The target is thioredoxin: MAIDKVSDQSFDQDVLKSGSPVVVDFWAEWCGPCRMVAPILDEVSEELGDKLKIVKLNVDENPETASKYGIMSIPTLLLFKDGKIASRQVGAAPKAKLVQWINTSI

The starting binder is a nanobody, numbered sequentially along its chain: EVQLVESGGGLVQPGRSLTLSCAASGSIFSNAREGWYRQAPGKQRELVAAIFSDKIRYADSVKGRFTISRDNAKNSIYLQMNSLRPEDTALYYCARAEYSGIWHFYWGQGTQVTVSS

Computed backbone of the complex, before any changes:
């Protein structure tokens, strides 16, 4: 399944008010390592299914949210649970590491 | 480690021009992406202009009026703002992204631009 985009305008509804845990992928078009993470997140989404929602947020187009959550580097993944940050993963990582990180945090 | 210091803001009348400057302390400029953002009262922060390598982007609201430029010798970027309008009133931030295995962001403190009669 393709990972959906979220924006400064949709973040509250799509992430904070989500009934499932949400991983948000903070990225930008010019970020090489971010492009490496994207296909890995597709695989993670398929493996974890309904346990988790994965979305992505472009920090160039949505700087307000990036600033609000103190995103000082990319790629960065934030895991939200019940409208609050539950965990943070900075930098690219292989699938097994991301699945482990998510499973220990949800 | 990198500090960004904006200058050149102020109070100006509509139709006038201002030049904003952003000086970076520390390392000599290299493979960095630099840009200007602004935040008007009660509004969300937005990208105004960005430069990376030989590519420049502008927000639609400023195209044809604002010009971003870079002076590598002074480790500085500039924003030339012409034909200023009241809606350009905002706190303007300089931003830089540098790569060292991961992209790190640095932000200035902002310089106020007020366009009022």
């Amino acid at each position: 399944m393709a990972i959906d985009k979220v924006s400064d305008q949709s973040f509250d509804q799509d992430v904070l008010k989500s009934g499932s845990p949400v991983v948000v992928d903070f990225w930008a078009e010019w970020c090489g390592p971010c492009r490496m993470v994207a296909p890995i997140l597709d695989e993670v989404s398929e493996e974890l299914g309904d346990k988790l929602k994965i979305v992505k947020l472009n920090v160039d187009e949505n700087p307000e949210t990036a600033s609000k959550y103190g995103i000082m580097s990319i790629p960065t993944l934030l895991l939200f649970k019940d409208g609050k940050i539950a965990s943070r993963q900075v930098g690219a990582a292989p699938k097994a590491k991301l699945v482990q990180w998510i499973n220990t945090s949800i | 480690e990198v500090q960004l210091v904006e200058s050149g803001g102020g109070l100006v009348q509509p139709g006038r021009s201002l030049t904003l400057s952003c000086a970076a302390s520390g390392s000599i400029f290299s493979n960095a992406r630099e840009g200007w953002y602004r935040q008007a009262p009660g509004k969300q922060r937005e990208l105004v202009a960005a430069i990376f390598s030989d590519k420049i982007r502008y927000a639609d609201s400023v195209k044809g009026r604002f010009t971003i430029s870079r002076d590598n010798a002074k480790n500085s970027i500039y924003l030339q703002m012409n034909s200023l309008r009241p809606e350009d009133t905002a706190l303007y931030y300089c931003a830089r992204a540098e790569y060292s295995g991961i992209w790190h962001f640095y932000w200035g403190q902002g310089t106020q631009v007020t366009v009022s009669s």

Every structure and every effect on binding here comes from computation, and none has been measured.

## Candidate 1: W103F and F105H

We begin with two mutations in the binder's CDR3 loop, W103F and F105H. W103 rests against target W30 and C31, while F105 touches target W30, M72, S73 and I74. Their backbones hydrogen-bond to those of target I74 and M72, respectively.

Computed binding goes down sharply, and the starting design remains our parent sequence. No reliable pose emerges. Shrinking one ring while making the other more polar may remove too much hydrophobic contact.

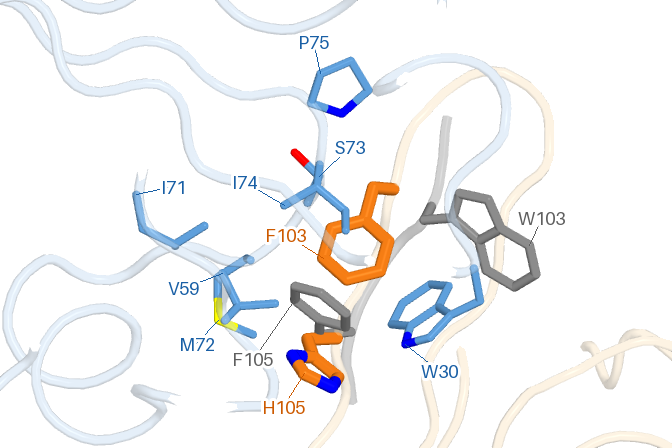
W103F and F105H are laid onto the parent's pose near target W30, M72 and I74, with old side chains gray, new ones orange and target residues blue. Only one of the repeated predictions is pictured each time, with dashes for its possible hydrogen bonds; the text counts only contacts that most of the models share.

## Candidate 2: F105V

Now take a single mutation, F105V, replacing the ring that lies against target W30 and the stretch from M72 to I74.

This candidate ranks lower, so we set it aside. Its placement on the target is uncertain. Valine is hydrophobic too, but its short, beta-branched side chain may fill this patch poorly.

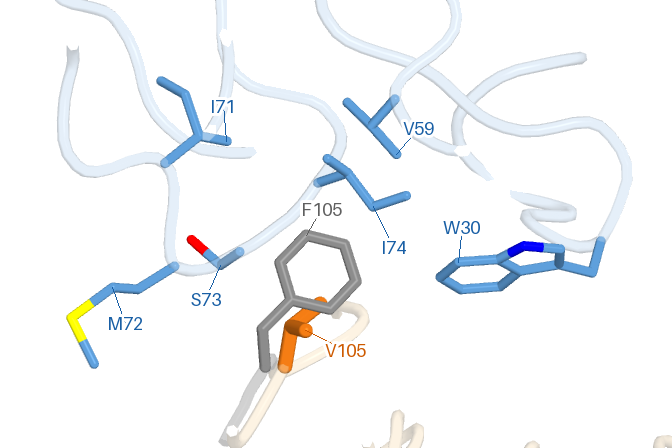
F105V is shown with target W30, M72, S73 and I74.

## Candidate 3: Y99F and W103Y

Next come Y99F, at the contact with target P33, and W103Y, beside target W30 and C31.

Predicted affinity is higher, and this becomes the parent sequence. Both new rings keep their predecessors' contacts, including the backbone bond from binder 103 to target I74. Nearby, binder I102 trades target I74 and V90 for P75. The loop may settle more comfortably, though we cannot credit either mutation alone.

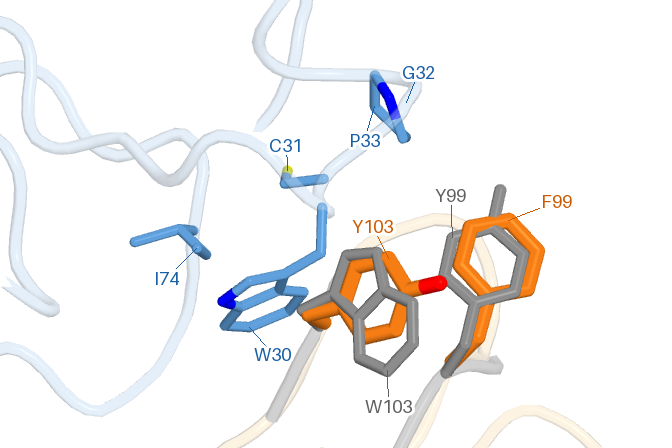
W103Y and Y99F appear beside target W30, C31, P33 and I74.

## Candidate 4: F99Y and I102V

Here F99Y restores the tyrosine facing target P33, and I102V shortens a side chain touching target S73 and P75.

The ranking is essentially unchanged, so we keep the parent sequence. Y99 still meets target P33, which binder Y103 now reaches too, and V102 touches target S73 and I74. In the binder's framework, Y37 loses target P63 and R45 loses a hydrogen bond with target E64. These gains and losses may roughly cancel.

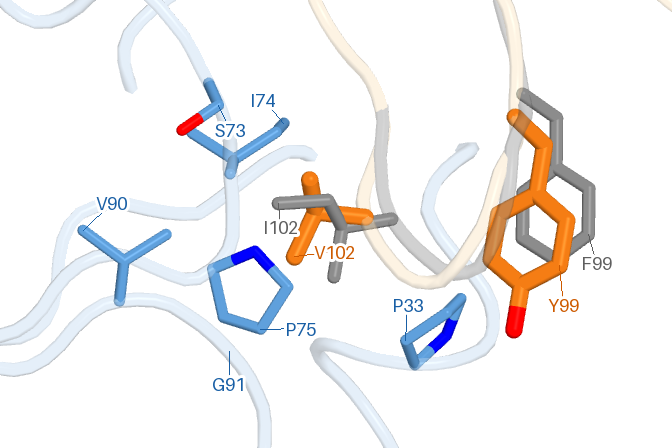
I102V and F99Y are drawn with target P33, S73, I74 and P75.

## Candidate 5: R33W and Y103F

R33W takes us to CDR1, where the arginine lies against target W30 and forms a salt bridge with target D60. Alongside it, Y103F removes the hydroxyl from the ring beside target W30 and C31.

The pair ranks far lower and is dropped. With no dependable pose, we can only reason from chemistry: exchanging a flexible, charged arginine for a bulky, neutral ring is the more drastic change, and so the likelier cause.

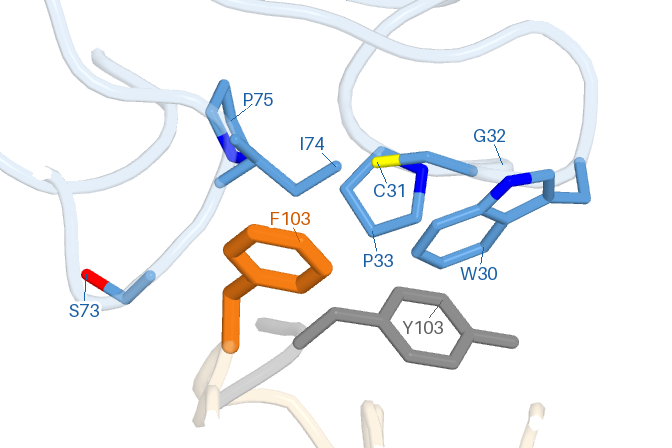
Y103F is overlaid on the parent's pose near target W30, C31 and I74.

## Candidate 6: F99I and H104Y

F99I puts a branched aliphatic chain in place of the ring on target P33. H104Y enlarges a residue that only grazes target M72 and S73.

We see a large fall in computed binding, and the parent sequence stands. The complex cannot be modelled with confidence. Aromatic rings often stack well on proline, so losing that pairing could matter, as could crowding at binder 104.

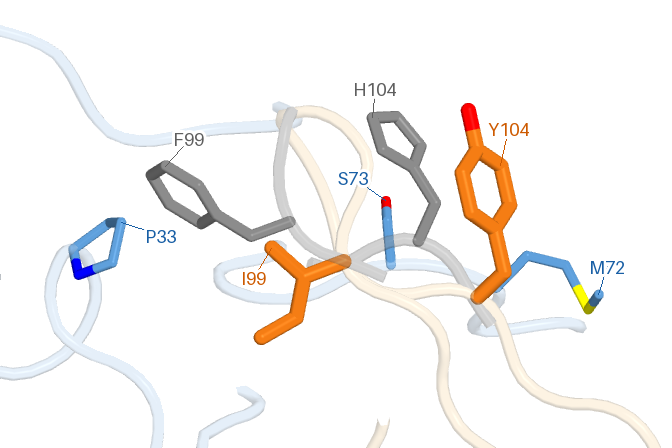
H104Y and F99I are shown with target P33, M72 and S73.

## Candidate 7: Y103R and F105L

Consider Y103R with F105L. Both original rings touch target W30, and these residues pair with the target backbone at I74 and M72.

Predicted affinity is lower, and we discard the candidate. The nanobody adopts a different pose: R103 touches target S67 and G70 and hydrogen-bonds to the S67 backbone, while L105 lies against target P63 and E64. A charge may be unwelcome in the largely nonpolar site that Y103 occupied, but this pair does not separate the two effects.

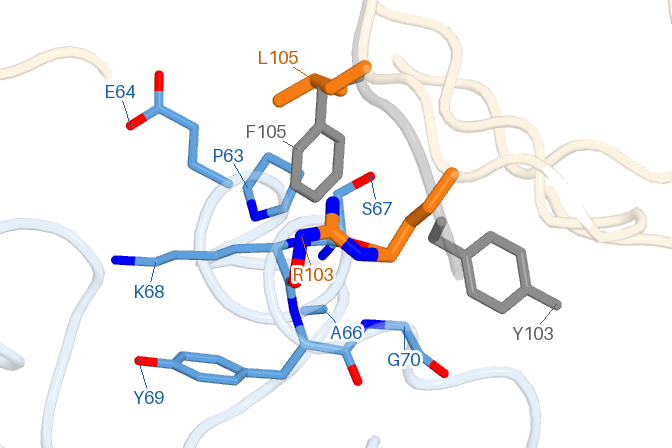
Y103R and F105L appear near target P63, E64, S67 and G70, with the parent laid onto the new pose.

## Candidate 8: F52L and F105I

F52L, in CDR2, and F105I each replace a ring touching target W30. F105 also contacts target M72, S73 and I74.

Computed binding goes down, so neither mutation is kept. L52 has no stable contact with the target. I105 retains target W30, I74 and the backbone bond to M72, and binder Y37 gains a hydrogen bond to target D60. Thinner packing around target W30 plausibly outweighs that gain.

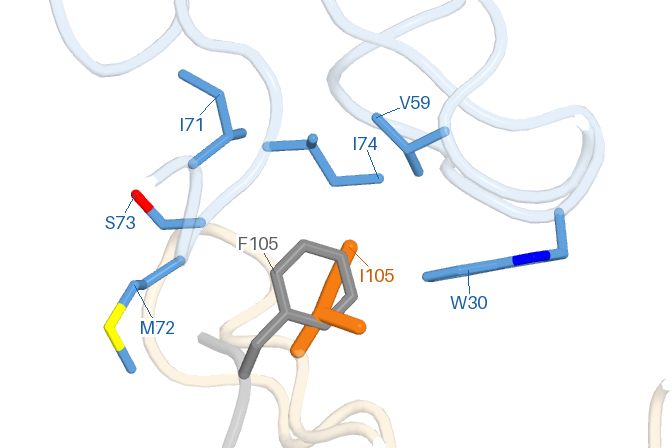
F105I is drawn among target W30, M72, S73 and I74.

## Candidate 9: R33T and F105R

R33T removes the arginine that meets target W30 and D60, while F105R introduces one in place of the ring on target W30 and M72 to I74.

This ranks far below the parent sequence, which we retain. The pose shifts, with T33 hydrogen-bonding to target W30 and touching D60. R105 forms a salt bridge with target D60, binder R57 switches from that aspartate to target E29, and binder R45 pairs with target E64. The new salt bridges apparently cannot replace the packing and backbone bond lost at 105.

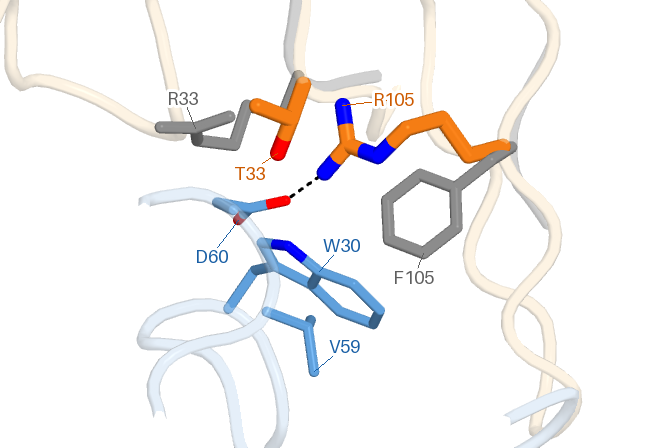
F105R and R33T are shown with target W30, V59 and D60, the parent superimposed on the new pose.

## Candidate 10: Y103L and F105N

Y103L replaces the ring beside target W30 and C31 with an aliphatic chain. F105N swaps the ring beside target W30, M72 and I74 for a small amide.

Predicted affinity is much lower, and the parent sequence stays. No convincing pose is found. Burying an amide without hydrogen-bond partners is costly, and losing the flat ring at 103 may add to the penalty.

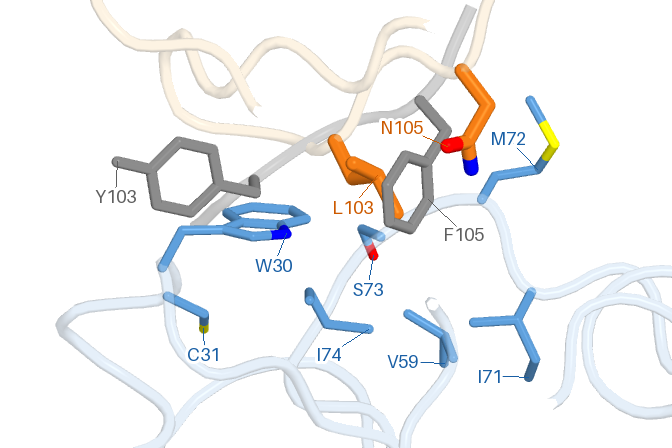
Y103L and F105N appear with target W30, C31, M72 and I74.

## Candidate 11: A97P and Y103H

A97P changes a small CDR3 residue touching target W30, and Y103H changes the ring against target W30 and C31.

Computed binding goes down steeply, so we move on without them. There is no trustworthy structure to explain why. Proline could distort the base of the loop, and histidine may be too small or polar for this site.

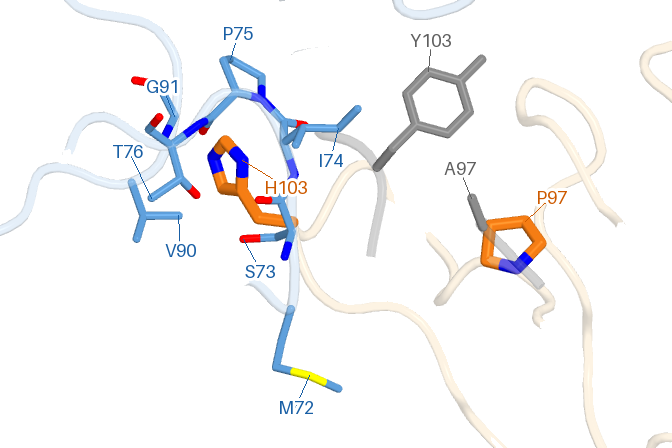
Y103H and A97P are placed on the parent's pose, with target M72, S73, I74 and P75 drawn.

## Candidate 12: F29S and I102V

F29S alters a CDR1 residue with no lasting target contact. With it comes I102V, trimming the side chain on target S73 and P75.

The candidate ranks higher and becomes our parent sequence. V102 keeps both contacts and adds target I74, S29 makes no stable contact, and binder Y37 loses target P63. Valine may fit more neatly, yet it brought no net gain alongside F99Y. Serine might help indirectly, and the contacts do not settle which matters.

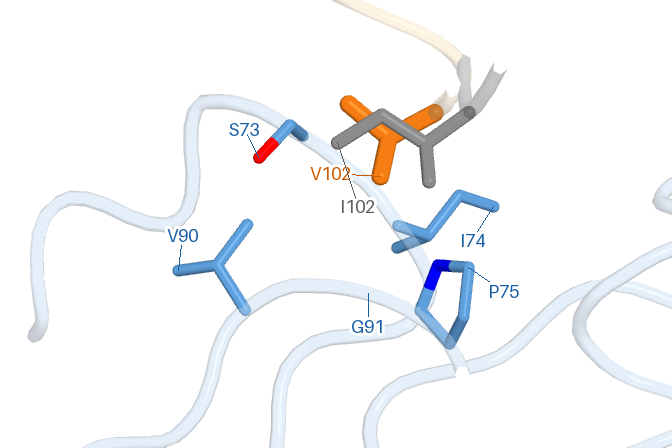
I102V is shown beside target S73, I74, P75 and V90.

## Candidate 13: Y103F and H104V

We return to Y103F, at the contact with target W30 and C31, now paired with H104V, where the histidine rests on target S73.

Predicted affinity holds about level, and the parent sequence is unchanged. F103 preserves the tyrosine's packing and backbone bond, while V104 merely brushes target M72 and S73. The hydroxyl seems dispensable here, which points toward F105H and R33W as the larger problems in candidates 1 and 5.

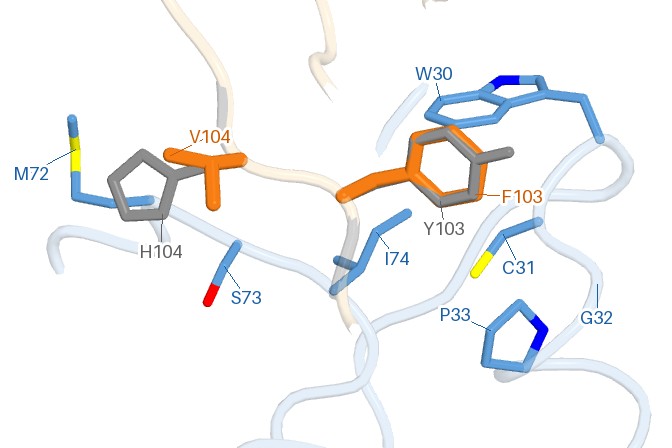
Y103F and H104V are drawn with target W30, C31, M72 and S73.

## Candidate 14: F105L

Now F105L comes alone, replacing the ring against target W30, M72, S73 and I74.

Computed binding goes up, and we carry leucine forward. L105 keeps target W30, M72 and I74, along with the backbone bond to M72. Elsewhere, binder Y37 gains contact with target D60, and binder Q44 and R45 hydrogen-bond to target N62 and the V59 backbone, respectively. Binder R33 and R57 lose their salt bridges to target D60, and binder F99 leaves target P33.

So this position needs no ring. Leucine reaches farther than valine and branches farther from the backbone than either valine or isoleucine, which may suit the patch. It also makes Y103R the likelier problem in candidate 7.

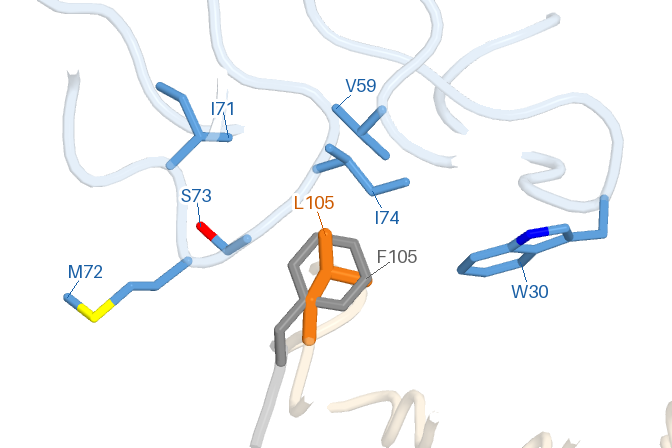
F105L appears among target W30, V59, M72 and I74.

## Candidate 15: R33Y

R33Y replaces an arginine that now lies against target W30 without a salt bridge.

Predicted affinity is far lower, so arginine stays. The variant has no reliable pose. Since the parent already lacks the bridge, its loss cannot be the explanation. Arginine's long, flexible shape or its overall charge may matter, consistent with the candidates carrying tryptophan and threonine here.

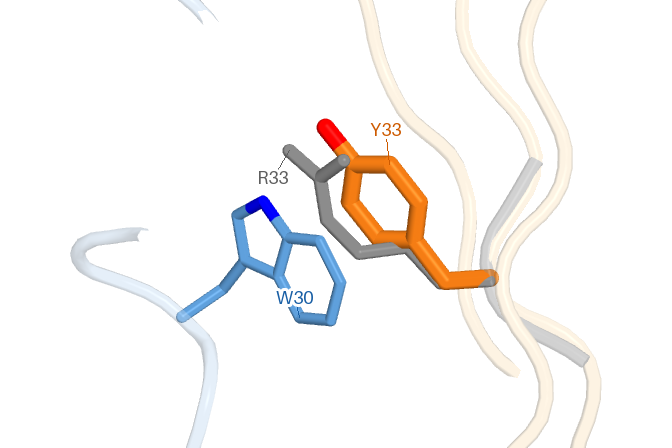
R33Y is laid onto the parent's pose beside target W30.

## Candidate 16: V102L and Y103P

V102L lengthens the side chain on target S73. Y103P replaces a residue that touches target W30, C31 and P33 and pairs with the I74 backbone.

The result ranks much lower and is not kept. The pose shifts, leaving L102 without a steady partner and P103 against target G70. Proline has neither an aromatic ring nor a backbone NH, so it probably disrupts both packing and backbone pairing, though V102L may contribute.

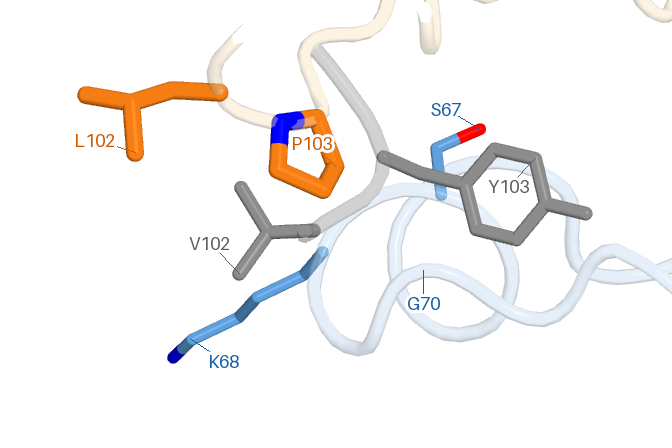
Y103P and V102L are shown with target S67, K68 and G70, the parent overlaid on the new pose.

## What the predictions favor

The best design is candidate 14, which carries F29S, Y99F, I102V, W103Y and F105L and ranks far higher than the start in predicted binding.

Its sequence is: EVQLVESGGGLVQPGRSLTLSCAASGSISSNAREGWYRQAPGKQRELVAAIFSDKIRYADSVKGRFTISRDNAKNSIYLQMNSLRPEDTALYYCARAEFSGVYHLYWGQGTQVTVSS

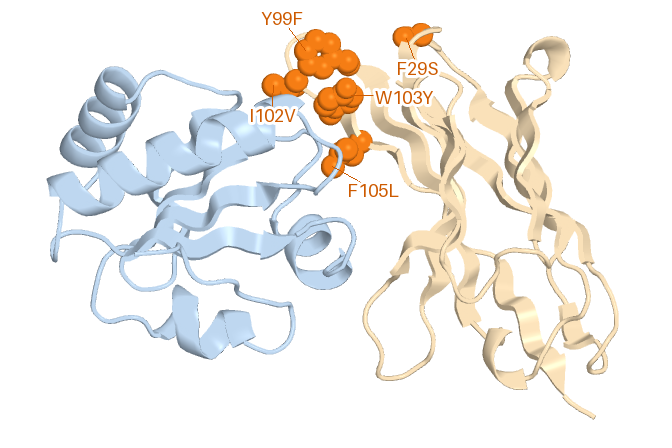
The final complex shows the target in pale blue and the binder in pale orange, with side chains that differ from the start as orange spheres.

This confidently modelled interface centers on target W30 and the loop from M72 to I74. Binder R33, A97, Y103 and L105 surround the tryptophan, while the backbones of 103 and 105 pair with the loop and V102 rests on target S73. Framework residues Y37, Q44 and R45, never mutated here, add hydrogen bonds to target V59, D60 and N62.

In the binder, the predictions favor arginine at 33, tyrosine or phenylalanine at 103, and a hydrophobic side chain at 105, with leucine ahead of phenylalanine and valine behind it. More tentatively, since the evidence comes from paired mutations, they favor keeping F52, A97, an aromatic ring at 99 and valine at 102. They disfavor candidates with polar or charged residues at 105, arginine, histidine or leucine at 103, or proline at 97 or 103. Above all, they favor preserving the nonpolar packing and backbone pairing, for which added salt bridges appear to be a poor substitute.